Mutations in a nanobody directed at a DUF302 domain-containing protein

The target was a DUF302 domain-containing protein.

Target sequence: MEALDLLKRFDDLIKSIEIIEYNEEERVSKLKIRVLLFDNSILWVREVKIREKLIAYSYYWLRSNGKIIIGWDNAPHHREISTFPHHKHVGKNIEPSHETNLEDVLEFIHSFYFE

Starting nanobody, numbered sequentially along the chain: EVQLVESGGGLVQPGGSLTLSCAASGSDYDFPWMAWYRQAPGKKRELVAEILGEITKNYMDSVKGRFTISRDNAKNSVYLQMNSLRAEDTAVYYCAAKVLNSRGEPEEHWGQGTLVTVSS

Predicted structure:
């Protein structure tokens, strides 16, 4: 599973990984992971891939109490955003965001703390 | 706009103690990273202690066992308890914090500093 191999590359960020859902049919995969980070924050990872292409994603970085730090997703609910369907949630705000993958998110969190 | 205000600096004898405080003014922002730096005359600014998230703390080697960083998330405040102070701890101490701006971009904020002088 590519997501687990990628998470291993960021083991300095990660305290534990809990796989909530993993379904893989021929050419279609669905993944939901709860990642507990070293500081007790949480990264929720949701991915749907078709023929190895990321079609739907949701990556939410939360405080331990569930408050959103920042979240990235491509749910098609914000047609006014210039990057539709891709967007990010920053606190209470909805902001433009280019298409994002798990590596981008892990690099963001890593650089936030260590750069 | 986030503003960080330090307090608690002063003149103290070797072996003494001080508590530095830093409060984010007028803000209910959540700060995933807060830290204390110091700069002595003629030296580069150096990280003294940091809190990452709620519980993860790191210290420079020379202050381990003597200094304790803590935070009060309800007040968006960070503290540095300094014990067993030495002349080499004399410096201007700066509070720093990172927050995500409204566009989700990291921003670093710095206080203006508080002077700690350790002298007999």
């Amino acid at each position: 599973m590519e997501a687990l191999d990628l998470l291993k590359r960021f083991d300095d960020l990660i305290k534990s990984i809990e796989i909530i859902e993993y379904n893989e049919e021929e050419r279609v995969s669905k993944l939901k992971i709860r990642v507990l980070l070293f500081d007790n924050s949480i990264l929720w990872v949701r991915e749907v891939k078709i023929r190895e292409k990321l079609i739907a994603y949701s990556y939410y970085w939360l405080r331990s109490n569930g408050k959103i730090i920042i979240g990235w997703d491509n749910a098609p609910h914000h047609r006014e955003i210039s990057t539709f369907p891709h967007h990010k949630h920053v606190g209470k705000n909805i902001e433009p965001s280019h298409e994002t993958n798990l590596e981008d998110v892990l690099e963001f969190i890593h650089s936030f703390y260590f750069e | 706009e986030v503003q960080l205000v330090e307090s608690g600096g002063g003149l103290v004898q070797p072996g003494g103690s001080l508590t530095l405080s830093c409060a984010a003014s007028g803000s209910d922002y959540d700060f995933p990273w807060m830290a204390w730096y110091r700069q002595a005359p003629g030296k580069k600014r150096e990280l003294v202690a940091e809190i990452l998230g709620e519980i993860t703390k790191n210290y420079m080697d020379s202050v381990k066992g003597r200094f304790t960083i803590s935070r009060d998330n309800a007040k968006n405040s960070v503290y540095l308890q300094m014990n067993s102070l030495r002349a080499e701890d004399t410096a201007v101490y700066y509070c720093a914090a990172k927050v995500l701006n409204s566009r989700g971009e990291p921003e670093e904020h710095w206080g203006q500093g508080t002077l700690v002088t350790v002298s007999s």

All structures, and every judgement of whether a change raised, lowered or preserved binding, were computed rather than measured.

(1) The first candidate carried K98F in CDR3. The nanobody's Lys98 lay against target Phe112 and hydrogen-bonded to the backbone of Phe112 and Glu115. Set against the starting design, the variant was predicted to be a much weaker binder. It could not be placed reliably on the target, but a phenyl ring cannot donate hydrogen bonds, which probably contributed.

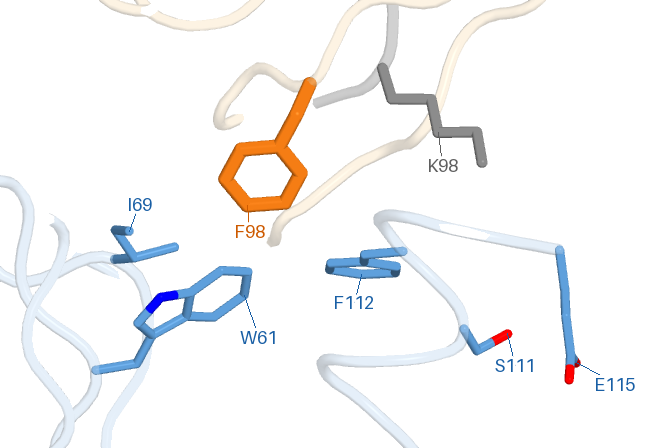
K98F beside target Trp61, Ile69, Ser111, Phe112 and Glu115, with the old side chain gray, the new one orange and target residues blue. Each close-up shows one of several predicted models, with close polar atoms joined by dashes; the text goes by what most predictions agree on, which may be fewer bonds.

(2) D28G/D30E/T56E altered CDR1 and CDR2. Asp28 grazed target Lys67, Asp30 formed a salt bridge with target Arg63, and Thr56 rested on target Phe38. The prediction was sharply reduced binding. Glu30 kept the salt bridge and Glu56 still met Phe38, while Gly28 made no lasting contact. These small differences did not explain the loss.

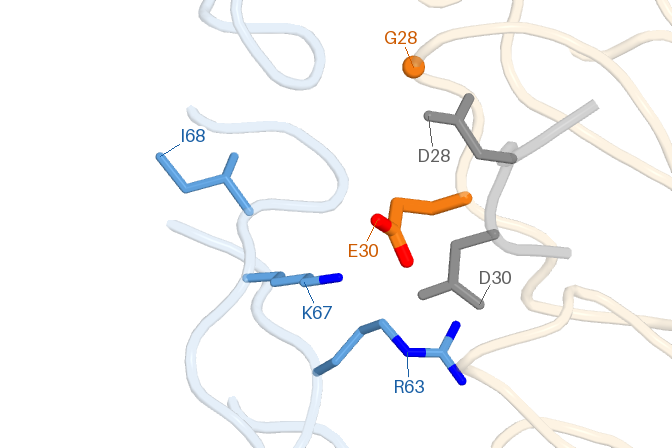
D30E and D28G with target Arg63, Lys67 and Ile68.

(3) D30Y/L52T/N101I changed all three loops. Asp30 paired with target Arg63, Leu52 lay against target Phe38 and Tyr113, and Asn101 brushed target Val90. Together the mutations greatly weakened the modelled interaction. No dependable binding mode emerged. Removing the charge pair or reducing the nonpolar surface at position 52 may have mattered, but neither was tested alone.

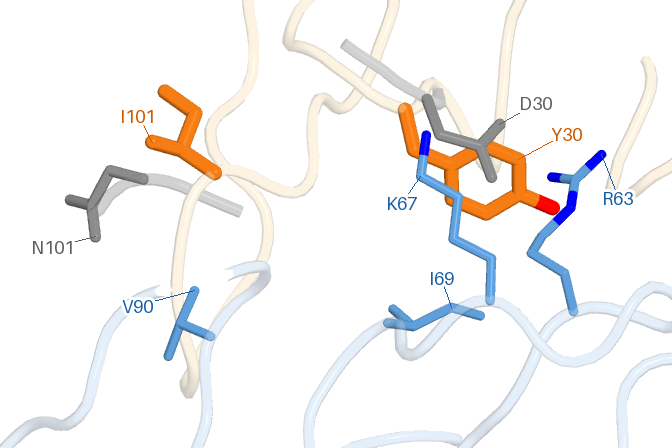
D30Y and N101I, laid onto the earlier design's pose, with target Arg63, Lys67, Ile69 and Val90.

(4) L52K replaced only the CDR2 leucine that contacted target Phe38 and Tyr113. Relative to the start, this candidate was a stronger predicted binder, and it became the working design. Lys52 retained both aromatic contacts and added a hydrogen bond to the backbone of Tyr113. Its methylene chain probably stood in for leucine against the rings while its amine supplied the polar contact.

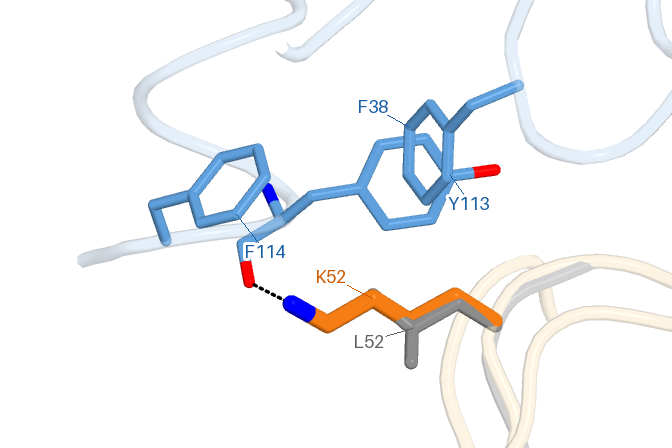
L52K with target Phe38, Tyr113 and Phe114.

(5) L100W exchanged a CDR3 leucine seated among target Ile70, Phe108 and Phe112. The calculation indicated a large reduction in binding from the working design. Trp100 reached both phenylalanines but no longer Ile70. Elsewhere, nanobody Trp33 gained contact with target Phe112, and nanobody Pro32 lost target Tyr113. The indole may have been too bulky for this hydrophobic patch, shifting the neighbouring loop.

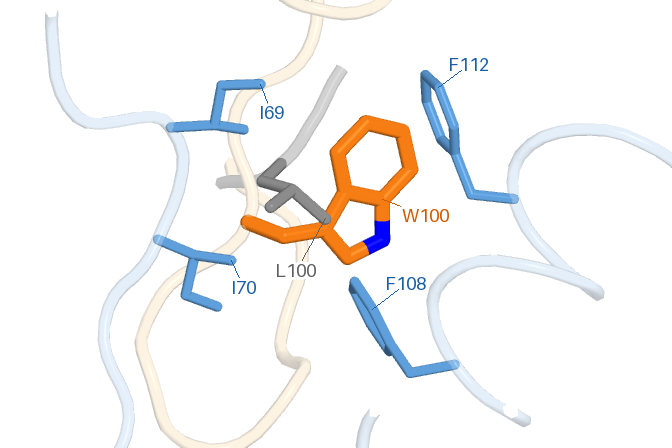
L100W with target Ile69, Ile70, Phe108 and Phe112.

(6) V99G removed a CDR3 side chain from a position that only skimmed target Phe112. The mutation strengthened the predicted interaction and joined L52K in the working design. Gly99 remained just as peripheral, so direct contacts did not account for the gain. Glycine may have relieved crowding or allowed a backbone shape that suited the flanking Lys98 and Leu100.

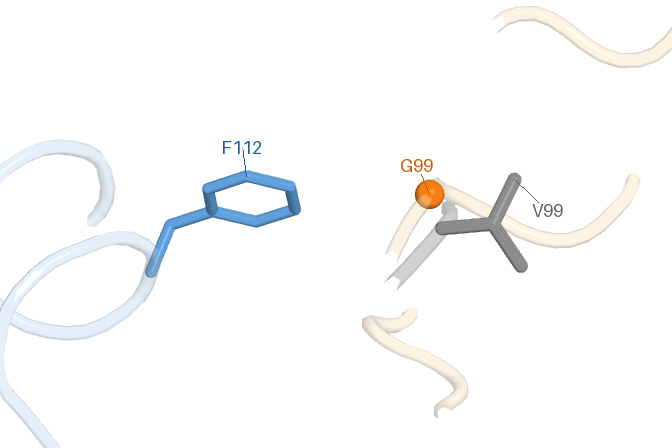
V99G with target Phe112.

(7) D30V/K52A/T56M replaced three polar residues. Asp30 was salt-bridged to target Arg63, Lys52 touched target Phe38 and Tyr113 and bonded to the latter's backbone, and Thr56 lay on Phe38, by now with a hydrogen bond to its backbone. Compared with the working design, the variant was computed to be a stronger binder, and all three mutations were carried forward with V99G. Val30 lay against Arg63 and hydrogen-bonded to it through its own backbone, Ala52 kept both aromatic contacts, and Met56 spanned target Phe38 and Asp39. Nanobody Trp33 now reached Tyr113. Target Arg63 lost a salt bridge with nanobody Glu54 but was also no longer near the like charge of nanobody Arg71. Closer nonpolar packing plausibly outweighed the lost polar bonds, although no single mutation could be credited.

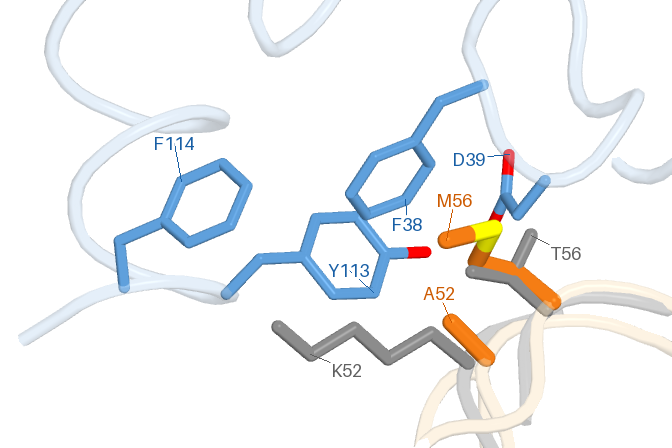
K52A and T56M with target Phe38, Asp39, Tyr113 and Phe114.

(8) K98R/S102H/R103K was confined to CDR3. Lys98 contacted target Phe112 and bonded to its backbone, Ser102 lightly touched target Val90, Asn93 and Glu95, and the backbone of Arg103 bonded to target Lys88. Predicted binding fell steeply. The complex was too uncertain for contacts to be assigned. Both swaps between lysine and arginine preserved charge, suggesting that charge alone was insufficient in this loop, though His102 could equally have been responsible.

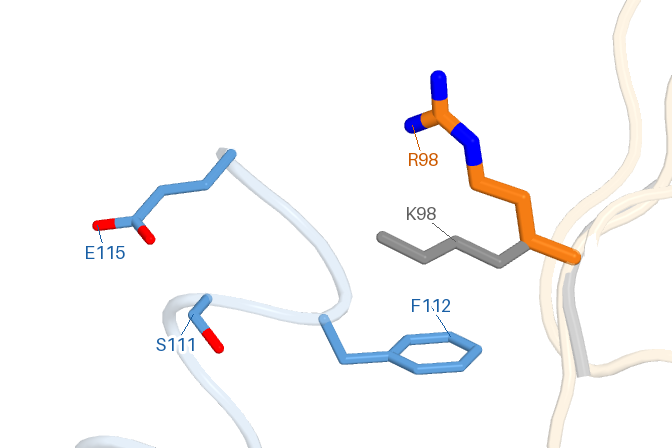
K98R, laid onto the earlier design's pose, with target Ser111, Phe112 and Glu115.

(9) W33S substituted the CDR1 tryptophan that leaned on target Tyr113. The change severely weakened the computed interaction, and the nanobody had no well-defined position on the target. Serine offers little of the indole's broad surface, which probably served to cover Tyr113, to support the nanobody's own loops, or both.

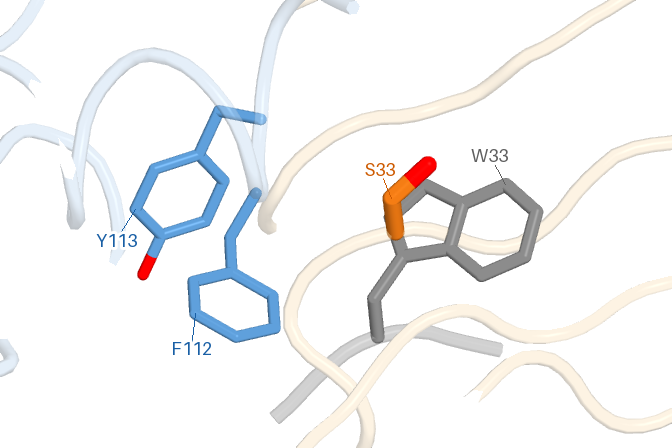
W33S with target Phe112 and Tyr113.

(10) Y29D affected a CDR1 tyrosine in marginal contact with target Arg63. Next to the working design, the candidate was a far weaker binder in the prediction. Asp29 also stayed at the fringe of Arg63 and formed no salt bridge, while nanobody Ile55 lost target Asp39 and Asn40. An effect in another loop suggested that the tyrosine helped to shape the binding surface.

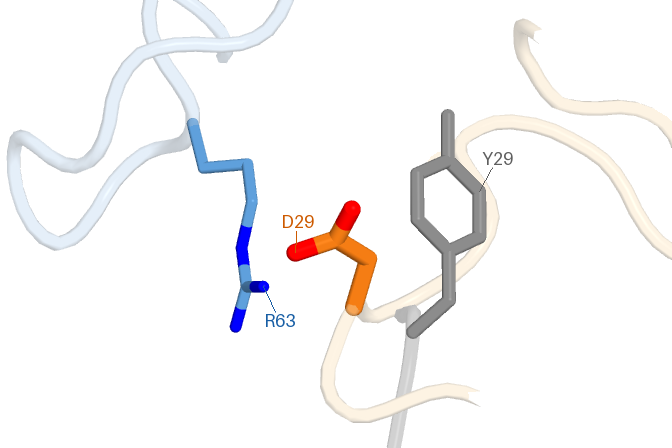
Y29D with target Arg63.

(11) G99Y placed an aromatic residue where Gly99 had scarcely met target Phe112. The predicted result was a large drop in binding. Tyr99 engaged Phe112 no further, and other contacts disappeared: the bond from nanobody Val30 to target Arg63, and the packing of nanobody Trp33 and Pro106 against target Tyr113 and Phe112, respectively. Accommodating the ring probably displaced the surrounding loops.

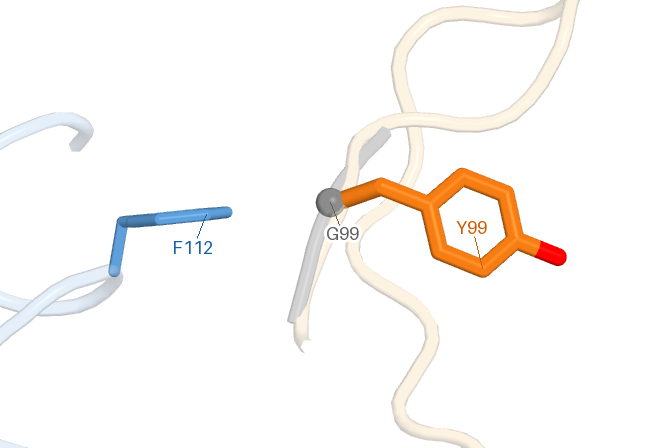
G99Y with target Phe112.

(12) G99N put a polar amide at the same position on the edge of target Phe112. It greatly weakened the modelled interaction. Asn99 remained peripheral, and although nanobody Tyr29 settled against target Arg63, Trp33 again lost target Tyr113. Valine, tyrosine and asparagine all ranked below glycine, consistent with a need for space or backbone freedom here.

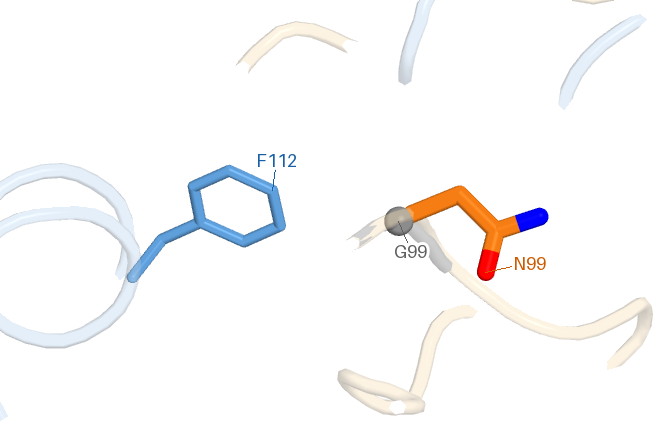
G99N with target Phe112.

(13) A52N changed the CDR2 alanine adjoining target Phe38 and Tyr113. Against the working design, this variant was expected to be a much weaker binder. Asn52 touched both rings, but nanobody Trp33 lost Tyr113. A short amide may have been costly to bury there without a hydrogen-bond partner, whereas the longer lysine had reached the target backbone.

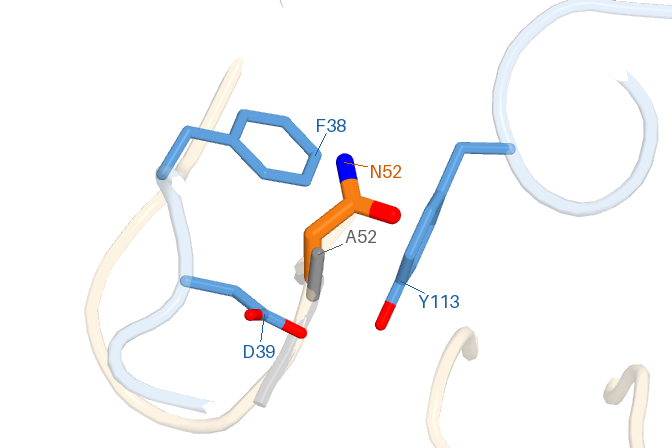
A52N with target Phe38, Asp39 and Tyr113.

(14) W33V/N101L/S102T replaced Trp33, which rested against target Tyr113, along with two CDR3 residues. Asn101 grazed target Val90, and Ser102 grazed target Val90, Asn93 and Glu95. The computation pointed to strongly reduced binding and gave no trustworthy arrangement of the complex. In light of W33S, loss of the tryptophan was a plausible cause, but the other mutations were not separated from it.

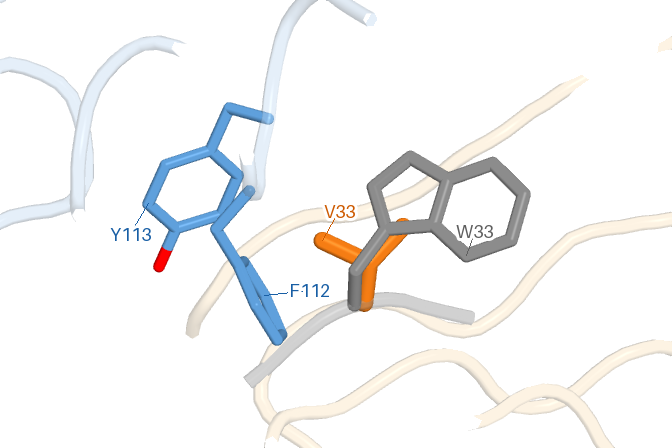
W33V, laid onto the earlier design's pose, with target Phe112 and Tyr113.

(15) Y29I/K57P/G99Y involved one residue from each loop. Tyr29 and Gly99 had slight contact with target Arg63 and Phe112, respectively, and Lys57 had no consistent partner on the target. The combination weakened the predicted interaction by a wide margin and left the binding mode unresolved. G99Y had been damaging alone, and proline may additionally have constrained the CDR2 backbone.

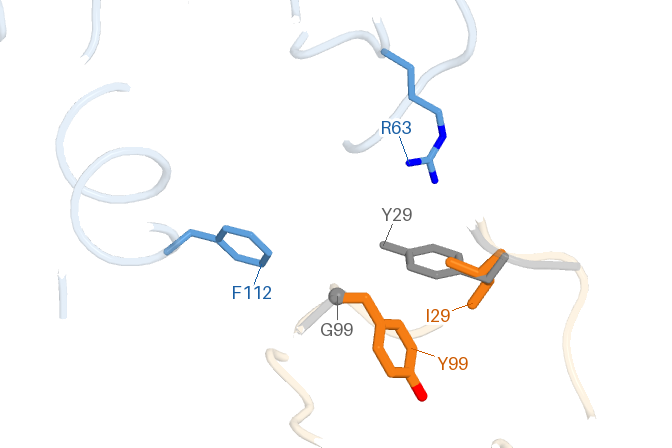
G99Y and Y29I, laid onto the earlier design's pose, with target Arg63 and Phe112.

(16) Y29P/L100V/S102I altered Leu100, now in contact with target Ile69, Ile70, Phe108 and Phe112. Tyr29 bordered target Arg63, and Ser102 bordered target Val90, Asn93 and Glu95. Binding was predicted to decline sharply, and no reliable complex was obtained. Valine may have been too short to span the hydrophobic patch, and proline may have distorted CDR1, but the individual effects were unknown.

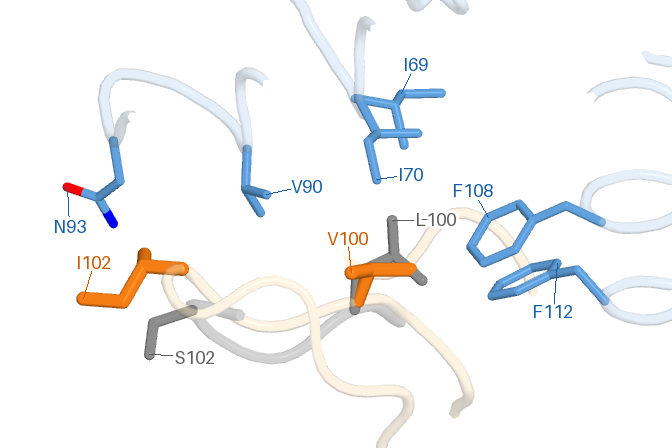
L100V and S102I, laid onto the earlier design's pose, with target Ile69, Ile70, Val90, Asn93, Phe108 and Phe112.

(17) M56V replaced the CDR2 methionine lying across target Phe38 and Asp39. Set against the working design, the candidate was a weaker predicted binder, though the loss was smaller than the others. Val56 had no persistent target contact, and the adjacent Ile55 lost target Asn40. The short, branched side chain probably lacked methionine's reach, and it had no hydroxyl to form the bond that threonine had made.

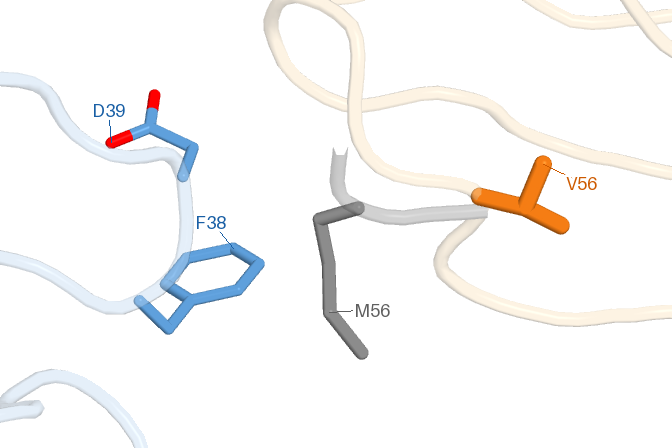
M56V with target Phe38 and Asp39.

The best design overall was candidate 7, which differed from the start by D30V/L52A/T56M/V99G. It was predicted to bind far better than the starting nanobody, and its interface was modelled with confidence.

Final sequence: EVQLVESGGGLVQPGGSLTLSCAASGSDYVFPWMAWYRQAPGKKRELVAEIAGEIMKNYMDSVKGRFTISRDNAKNSVYLQMNSLRAEDTAVYYCAAKGLNSRGEPEEHWGQGTLVTVSS

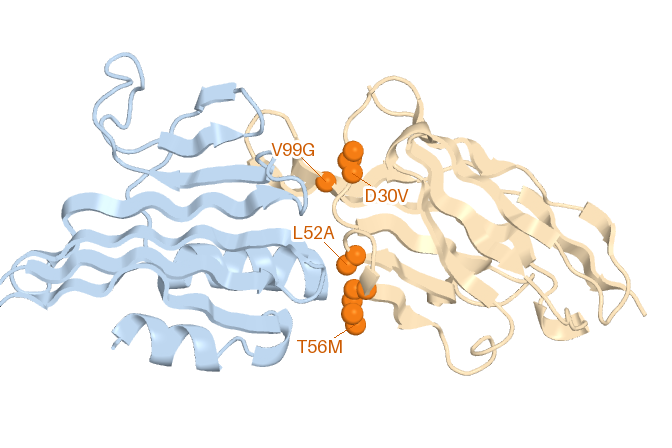
The final complex, with the target pale blue, the nanobody pale orange and the side chains that differ from the start shown as orange spheres.

The predictions favored a binder that covered two largely nonpolar areas of the target. At the first, formed by Ile69, Ile70, Phe108 and Phe112, the nanobody used a medium-sized aliphatic residue, Leu100, supported by Pro32 and Pro106, with Lys98 donating a hydrogen bond to the Phe112 backbone. At the second, around target Phe38 and Tyr113, the preferred combination was a large aromatic residue at nanobody position 33, alanine at 52 and a long, flexible methionine at 56, with Ile55 against target Asp39 and Asn40. Lysine was also accommodated at position 52, where it reached the target backbone.

The target's Arg63 and Lys88 were met by backbone hydrogen bonds from nanobody Val30 and Arg103, and the best design needed no salt bridge to Arg63. The predictions also favored glycine at 99 and tyrosine at 29, although both hardly touched the target. The changes to avoid, each of which lowered predicted binding by itself, were phenylalanine in place of Lys98, tryptophan's bulk at 100, any tested side chain at 99, serine in place of Trp33, a short amide at 52, aspartate at 29 and shortening Met56 to valine.